# Substitutions in a minibinder against an Actinomycetes transcriptional regulator

The starting design was a helical minibinder of 77 residues, modelled against a transcriptional regulator from Actinomycetes, or possibly one domain of it.

Target sequence: MRAGGAPVKERTRDTARDTARSPETLSPELLQEAAGRFGMLAATMRLHMVWVLAQGEQDVSSLAERVGGTVPAVSQHLAKLKLAGLVRSRREGRHQVYVVDDPHVAAIVAQMVAHLQGDPVEAAPVRGLGA

Starting design: SSSDARGMARLLRVLRLFLGRRYKPKSPEAALEYVRGKKRKIRNFPDLSPEERRELMERADRLEAALEAEIRRRRAQ

Folding the sequences together gives this model.
Amino acid sequence: MRAGGAPVKERTRDTARDTARSPETLSPELLQEAAGRFGMLAATMRLHMVWVLAQGEQDVSSLAERVGGTVPAVSQHLAKLKLAGLVRSRREGRHQVYVVDDPHVAAIVAQMVAHLQGDPVEAAPVRGLGA
Amino acid sequence: SSSDARGMARLLRVLRLFLGRRYKPKSPEAALEYVRGKKRKIRNFPDLSPEERRELMERADRLEAALEAEIRRRRAQ
Repeated sequence: MRAGGAPVKERTRDTARDTARSPETLSPELLQEAAGRFGMLAATMRLHMVWVLAQGEQDVSSLAERVGGTVPAVSQHLAKLKLAGLVRSRREGRHQVYVVDDPHVAAIVAQMVAHLQGDPVEAAPVRGLGA
Repeated sequence: SSSDARGMARLLRVLRLFLGRRYKPKSPEAALEYVRGKKRKIRNFPDLSPEERRELMERADRLEAALEAEIRRRRAQ
């Protein structure tokens, strides 16, 4: 039985330098922002809309067509996403065009969807599903 | 990098997550007013669920408190 422990942490973390980089917690502001982003994406319509927007900007009518929603419902969800900082818009001619504000959020959504689609490359392998 | 520049830079990064990546406040006081405006919009937004309103307001409240603390810290310098 090993007295495993504290000594194992000597792998060169400069303690003075690393205190700011390796705290055990994240800042409360960052945690709240991250949780808020995931919370807004936990609605199926909003998740679908963000996935479509991750592939390119859309106006409300095109987005509604792609996600199978009505224009009023999609417009309401876009306003919520904009209020939460997940999308932004600009006027382009007579249309309001929407885009995901942060490409990293777009990438996270795309990766989750690809994974859950049985990731065409990796749906099969692997790891000894005990059944 | 001085502690005041570092504190605002961290706060700006979080502010831009909530207010938009293009947001560039001129001062912590301007950012605070913007956050307070956002709080009014959240309070008055139709059709938010109670949970959605709580979550957005909580994000805004934390940013407001952080900006107030930053303003106090700068005034103490």

The binder's first helix lay against target Glu29, Glu33 and Arg37, and the following loop reached target Asp101 and Asp102. Its second helix and the next loop covered a target helix bearing Gln76, Lys80 and Leu83, while its third helix spanned the surface between target Glu33 and Ala84.

All structures and binding outcomes here were computed by a predictive model, not measured. Each variant was made from the incumbent, the best design up to that point, and compared with it.

## F18S, L56I and R59N

Binder Phe18 rested on target Glu33, and binder Leu56 on target Leu83 and Ala84. Binder Arg59 formed a salt bridge with target Glu33 and a hydrogen bond to the backbone of Ala84. With all three replaced, the variant was a far poorer predicted binder. It had no reliable placement on the target. Losing the arginine's bonds may have mattered, but the substitutions could not be judged separately here.

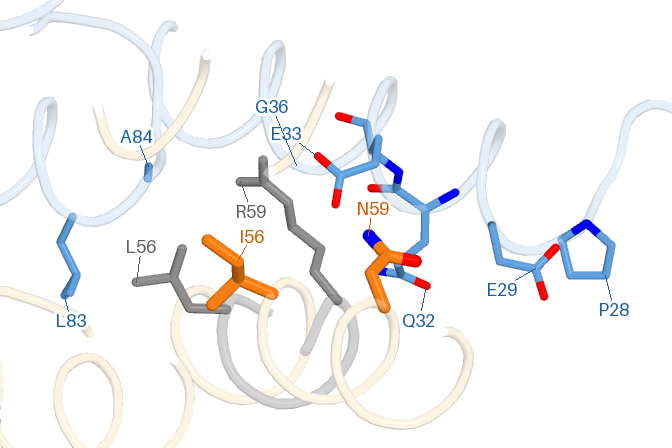
R59N and L56I overlaid on the earlier pose, with old side chains gray, new ones orange, and target residues including Glu33, Leu83 and Ala84 blue. Only one of the repeated predictions is pictured each time, with dashes for its possible hydrogen bonds; the text goes by what most predictions agree on, which may be fewer bonds.

## F18Y, I42V and L48I

Binder Phe18, Ile42 and Leu48 touched target Glu33, Leu83 and Lys80, respectively. When each was exchanged for a close chemical relative, the modelled interaction became much weaker. No dependable arrangement emerged to show why. Even conservative substitutions alter shape, and together these may have disturbed the packing.

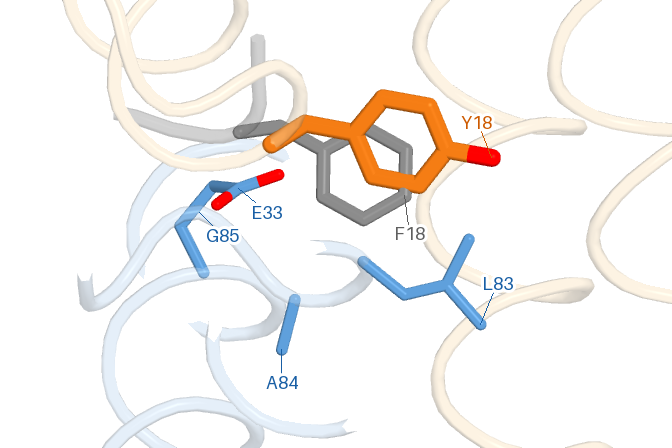
F18Y overlaid on the earlier pose, with target Glu33, Leu83, Ala84 and Gly85.

## D47N

Asp47, in a binder loop, hydrogen-bonded to target Gln76 and, through its own backbone, to target Lys80. Swapping the acid for its neutral amide left predicted binding about the same, and the incumbent stayed. Asn47 lost the hydrogen bond to Gln76 but still touched it and kept the backbone bond, suggesting that neither the charge nor the lost bond contributed much.

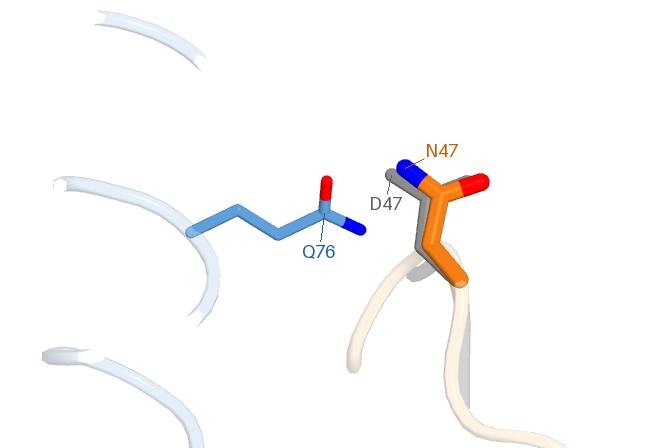
D47N beside target Gln76.

## R22H, F45I and E58Q

Binder Arg22 lay against the similarly charged target Arg88. Binder Phe45, also in a loop, covered target Ala79, Lys80 and Leu83, while Glu58 in the third helix only grazed target Gln32. Together, the substitutions were predicted to impair binding severely. The binder's position became uncertain, so no single cause could be identified. Any relief of the repulsion between the arginines was apparently outweighed.

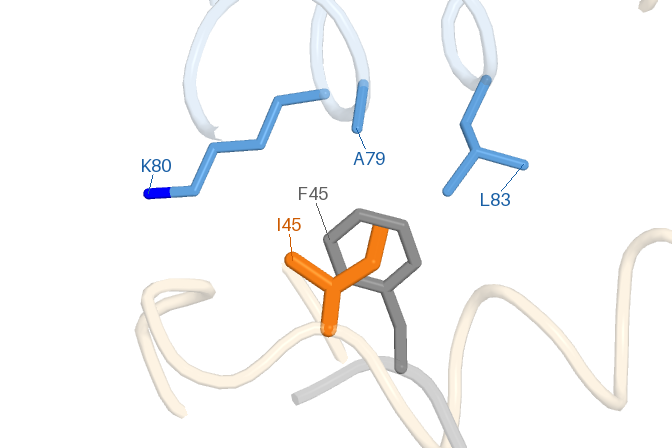
F45I with target Ala79, Lys80 and Leu83.

## I42V

Ile42, in the binder's second helix, leaned on target Leu83. Trimming it by one carbon made no appreciable difference to the modelled interaction, and the substitution was not kept. Val42 still reached Leu83, and binder Arg62 gained contact with target Glu29. I42V alone therefore seems unlikely to explain the earlier loss in combination with F18Y and L48I.

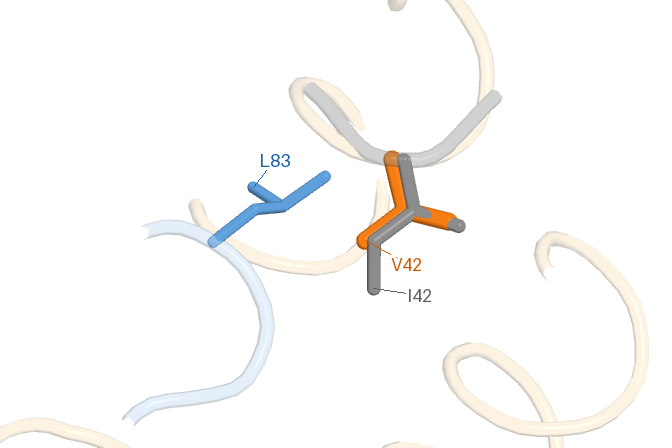
I42V beside target Leu83.

## E55K

Glu55, in the binder's third helix, made only marginal contact with target Gln32. Reversing its charge produced a much poorer predicted binder, with no trustworthy docking. One plausible reason is repulsion, since this helix already carried Arg59 and faced a target surface bearing the positive Arg37, Arg46 and Lys80.

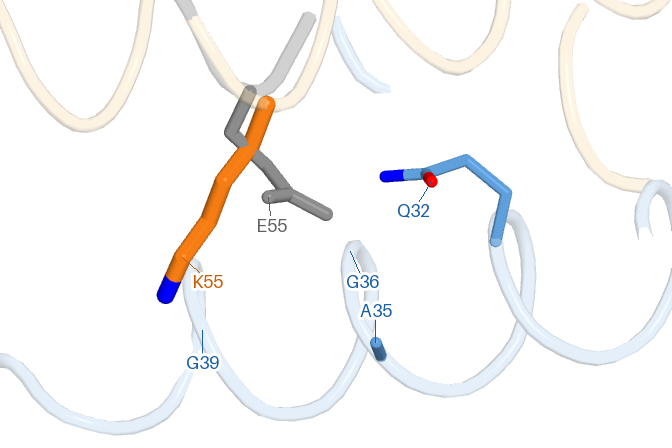
E55K overlaid on the earlier pose, with target Gln32, Ala35, Gly36 and Gly39.

## R59M

Besides bonding to target Glu33 and Ala84, binder Arg59 lay across target Gln32 and Gly36, close to the positive Arg37. The modelled interaction weakened sharply with methionine in its place, and the complex was no longer well defined. Methionine offers a long, flexible chain but cannot form the salt bridge or donate the hydrogen bond. Those polar contacts probably mattered, which would also fit the variant containing the short, neutral Asn59.

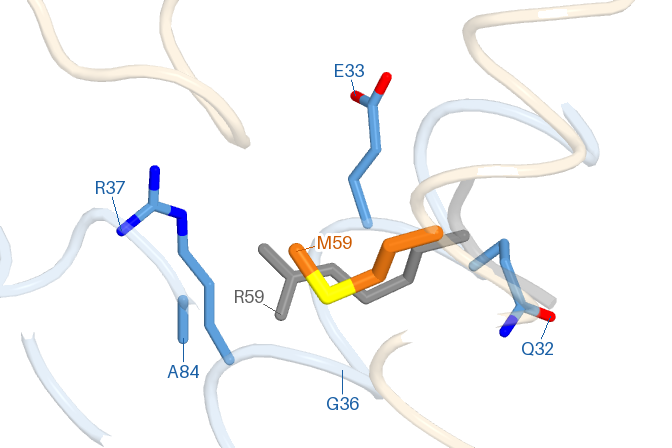
R59M with target Gln32, Glu33, Gly36, Arg37 and Ala84.

## K38W

Lys38, in the binder's second helix, touched target Leu83 and hydrogen-bonded to its backbone. Tryptophan here was predicted to impair binding greatly, leaving the starting design as the incumbent. No reliable contacts could be read, but the rigid ring may have been too bulky for a site occupied by a slender lysine.

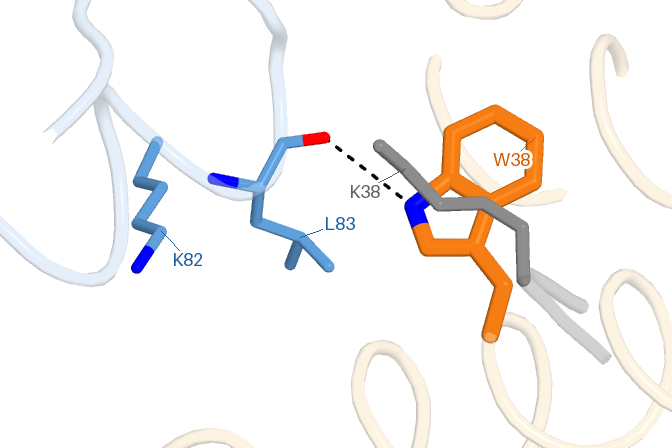
K38W beside target Lys82 and Leu83.

## K38M, F45L and R62L

Binder Lys38 and Phe45 both met target Leu83, while binder Arg62 rested on target Pro28 and Gln32. Putting nonpolar, nonaromatic side chains at all three positions gave a far poorer predicted binder. Its placement was too uncertain to reveal the cause. As with K38W, the amino group of Lys38 was gone, though either accompanying substitution could have contributed.

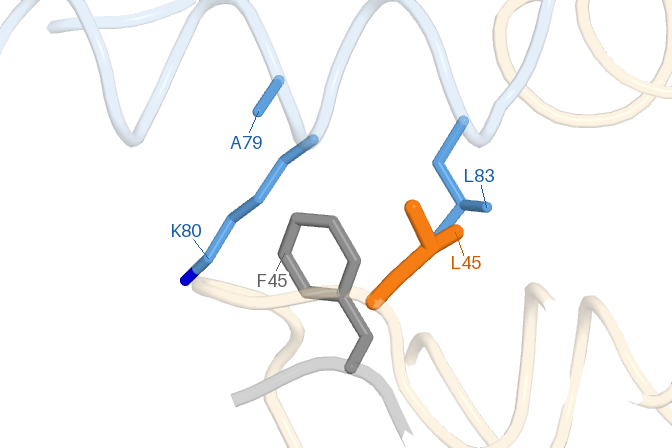
F45L overlaid on the earlier pose, with target Ala79, Lys80 and Leu83.

## E55W

Binder Glu55, which scarcely reached target Gln32, was replaced with tryptophan. The modelled interaction got stronger, and this variant became the incumbent.

Trp55 hydrogen-bonded to the backbone of target Gln32 and lay over Gly36, Arg37 and Met40. Binder Glu52 also gained contact with target Met40, while binder Arg62 lost its packing against Gln32. Glycine has no side chain, so it leaves room on a helix surface for a broad ring. Tryptophan probably helped by filling that space while donating a hydrogen bond. Since the negative charge proved dispensable, the trouble with Lys55 was more likely its added positive charge.

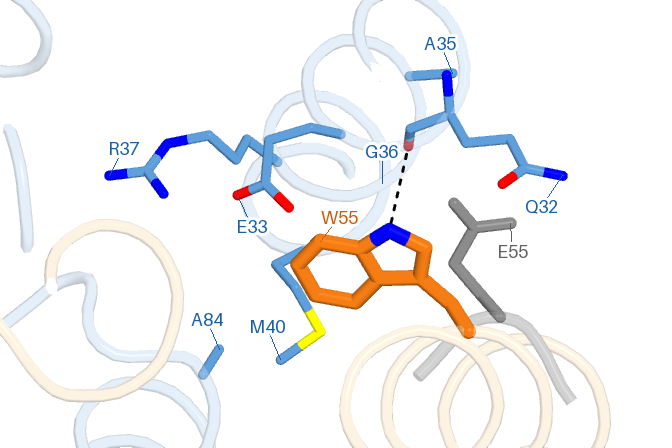
E55W with target residues including Gln32, Gly36, Arg37 and Met40.

## E52M

In the new incumbent, binder Glu52 touched target Met40 and formed salt bridges with target Arg46 and Lys80. The methionine variant was a much poorer predicted binder and could not be placed with confidence. A neutral side chain would leave those positive target residues without their shared partner, a loss that hydrophobic contact apparently could not repay.

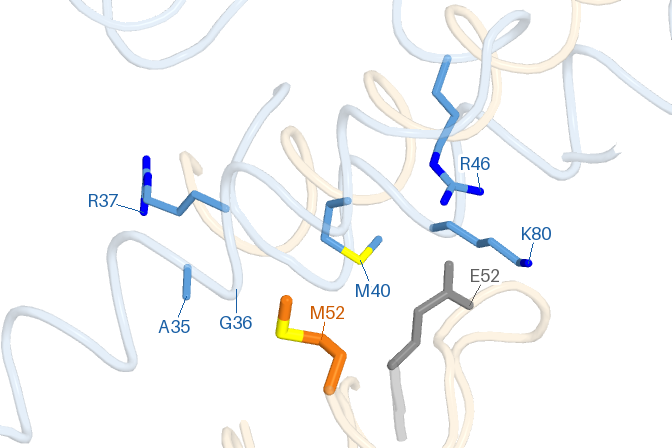
E52M overlaid on the earlier pose, with target residues including Met40, Arg46 and Lys80.

## F18S

By this stage, Phe18 in the binder's first helix only brushed target Leu83, Ala84 and Gly85. Serine was predicted to improve binding, and F18S was carried forward alongside E55W. Ser18 made just faint contact with Ala84 and Gly85, so the contacts do not explain the gain. Removing a large, little-used ring may have let the binder settle. F18S had also appeared in the first variant, which shows how little a combined result can say about one substitution, especially once the background has changed.

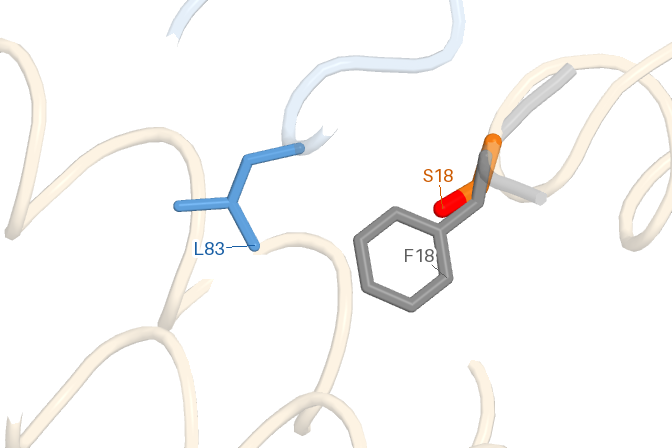
F18S near target Leu83.

## R21K, E52D and L56K

Binder Arg21 formed a salt bridge with target Asp102, binder Glu52 paired with target Arg46 and Lys80, and binder Leu56 sat against target Leu83 and Ala84. After these substitutions the modelled interaction was far weaker, with no dependable binding geometry. Shorter side chains at 21 and 52 may have strained the salt bridges, or Lys56 may have brought charge into a nonpolar patch.

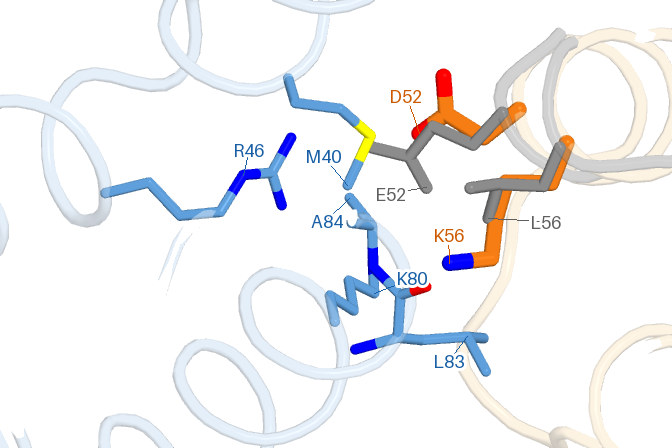
E52D and L56K overlaid on the earlier pose, with target Met40, Arg46, Lys80, Leu83 and Ala84.

## R21F

Binder Arg21 lay along target Asp101 and Asp102, bonding to the first through its backbone and to the second through its charge. Phenylalanine made the design a poorer predicted binder. Phe21 kept the backbone bond and extended its contacts to target Pro103 and His104, but the salt bridge was gone. On this acidic loop, matching charge seems to have been worth more than broader contact.

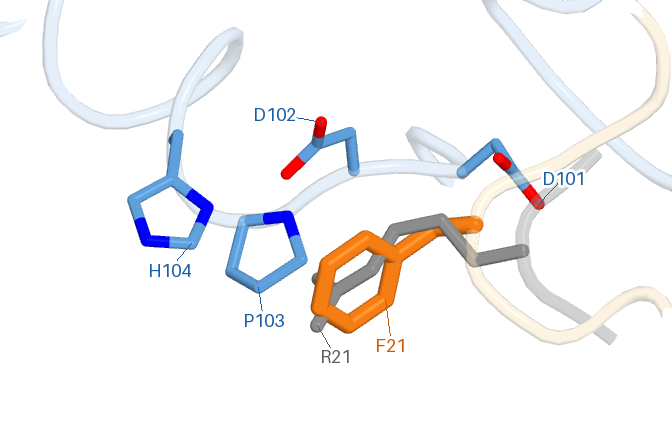
R21F with target Asp101, Asp102, Pro103 and His104.

## K41E

Lys41, in the binder's second helix, lay just within reach of target Leu83. Predicted binding was essentially unchanged by the charge reversal, so the incumbent was retained. Glu41 settled more fully against Leu83, apparently with little benefit on its own.

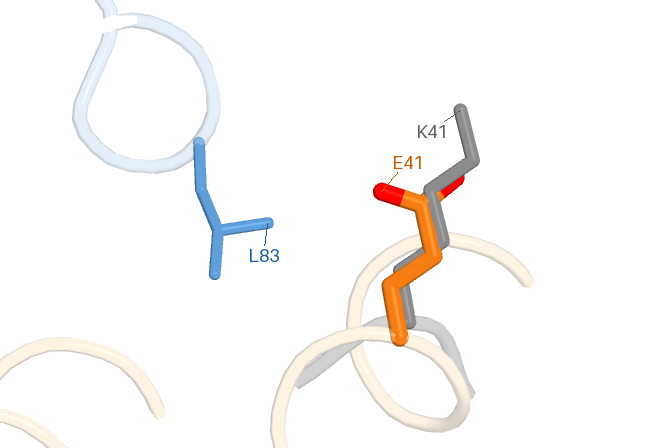
K41E beside target Leu83.

## R21Y

Binder Arg21, the charged partner of target Asp102, was next replaced with tyrosine. This was predicted to impair binding. Like phenylalanine, Tyr21 kept the backbone bond and touched target Asp101 through His104 without a salt bridge. Binder Arg62 also lost a hydrogen bond to target Gln32. The two aromatic variants together suggest that this site favored positive charge, for which a hydroxyl group was no substitute.

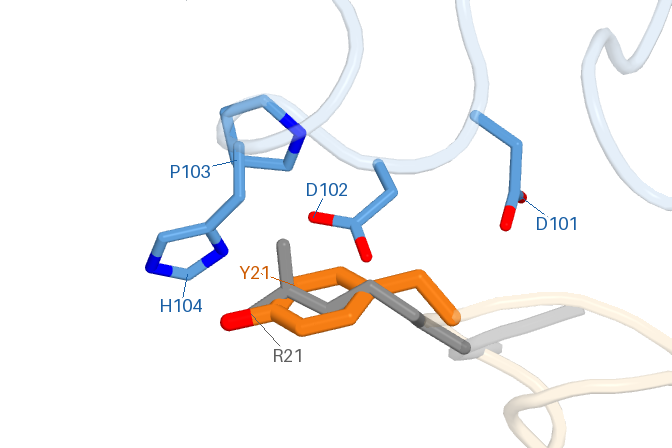
R21Y with target Asp101, Asp102, Pro103 and His104.

## F45N

The ring of binder Phe45 covered target Ala79, Lys80 and Leu83. With the small, polar asparagine there, the modelled interaction held about steady, and the substitution was not adopted. Asn45 retained only the Leu83 contact, while binder Lys38 gained a hydrogen bond to the backbone of target Lys82, perhaps compensating. The ring thus appeared dispensable in this background, and the earlier losses with F45I and F45L cannot simply be blamed on its removal.

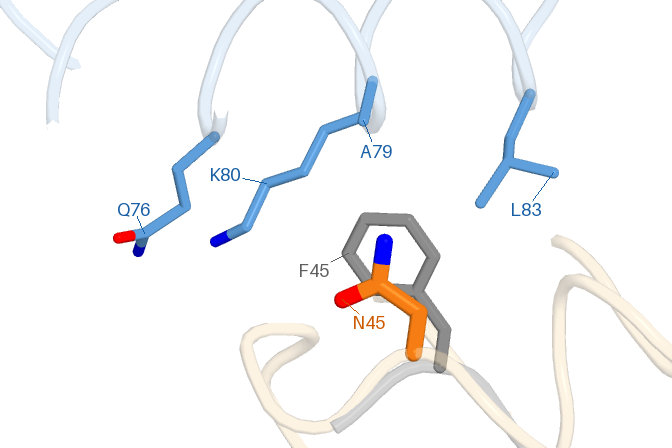
F45N with target Gln76, Ala79, Lys80 and Leu83.

## L17R, K41E and D47E

Binder Leu17 touched target Glu33 and used its backbone to hydrogen-bond to target Arg37. Binder Lys41 skimmed target Leu83, and binder Asp47 met target Gln76 and Lys80. The combination was a better predicted binder and became the incumbent.

Arg17 and Glu47 kept their predecessors' contacts, and Glu41 rested more fully on Leu83, so the contacts offer little explanation. Arginine may suit the acidic surroundings of target Glu33, although no salt bridge appeared. K41E alone had been neutral, which points to one of the other substitutions or to a joint effect.

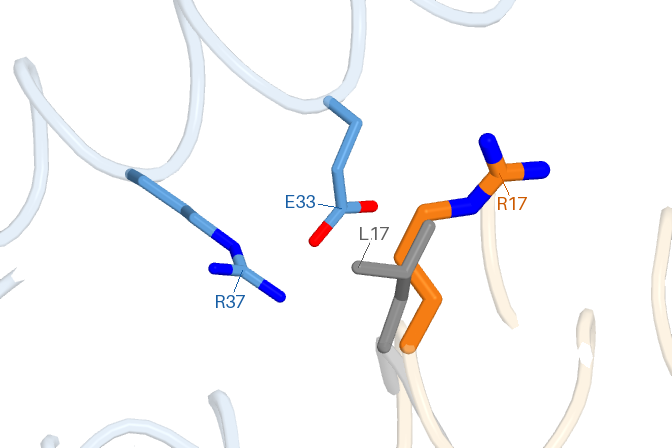
L17R with target Glu33 and Arg37.

## What this target wants from a binder

The best design carried L17R, F18S, K41E, D47E and E55W. It was a far better predicted binder than the starting design, and its interface was modelled with confidence.

Final design: SSSDARGMARLLRVLRRSLGRRYKPKSPEAALEYVRGKKREIRNFPELSPEERRWLMERADRLEAALEAEIRRRRAQ

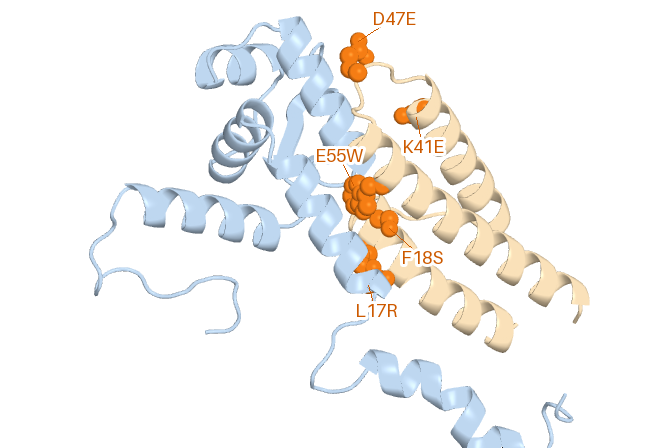
The whole final complex, with the target pale blue, the binder pale orange, and side chains that differ from the start as orange spheres.

The predictions favor an interface built around the binder's third helix, with glutamate at 52 pairing with target Arg46 and Lys80, tryptophan at 55 covering target Gly36 and Met40, and arginine at 59 linking target Glu33 to the backbone around Ala84. They also favor arginine at binder position 21, facing target Asp102, and a small serine over phenylalanine at 18. Nonpolar binder residues at 42 and 56 rested on target Leu83, though 56 was never varied alone. Binder Arg17, Glu41 and Glu47 are favored as a set, while single substitutions at 41, 42, 45 and 47 made little difference.

The predictions argue against methionine in place of the charged residues at 52 and 59, aromatic rings at 21, lysine at 55 and tryptophan at 38. Overall, they favor preserving the salt bridges and adding bulk where the target leaves room for it, over Gly36.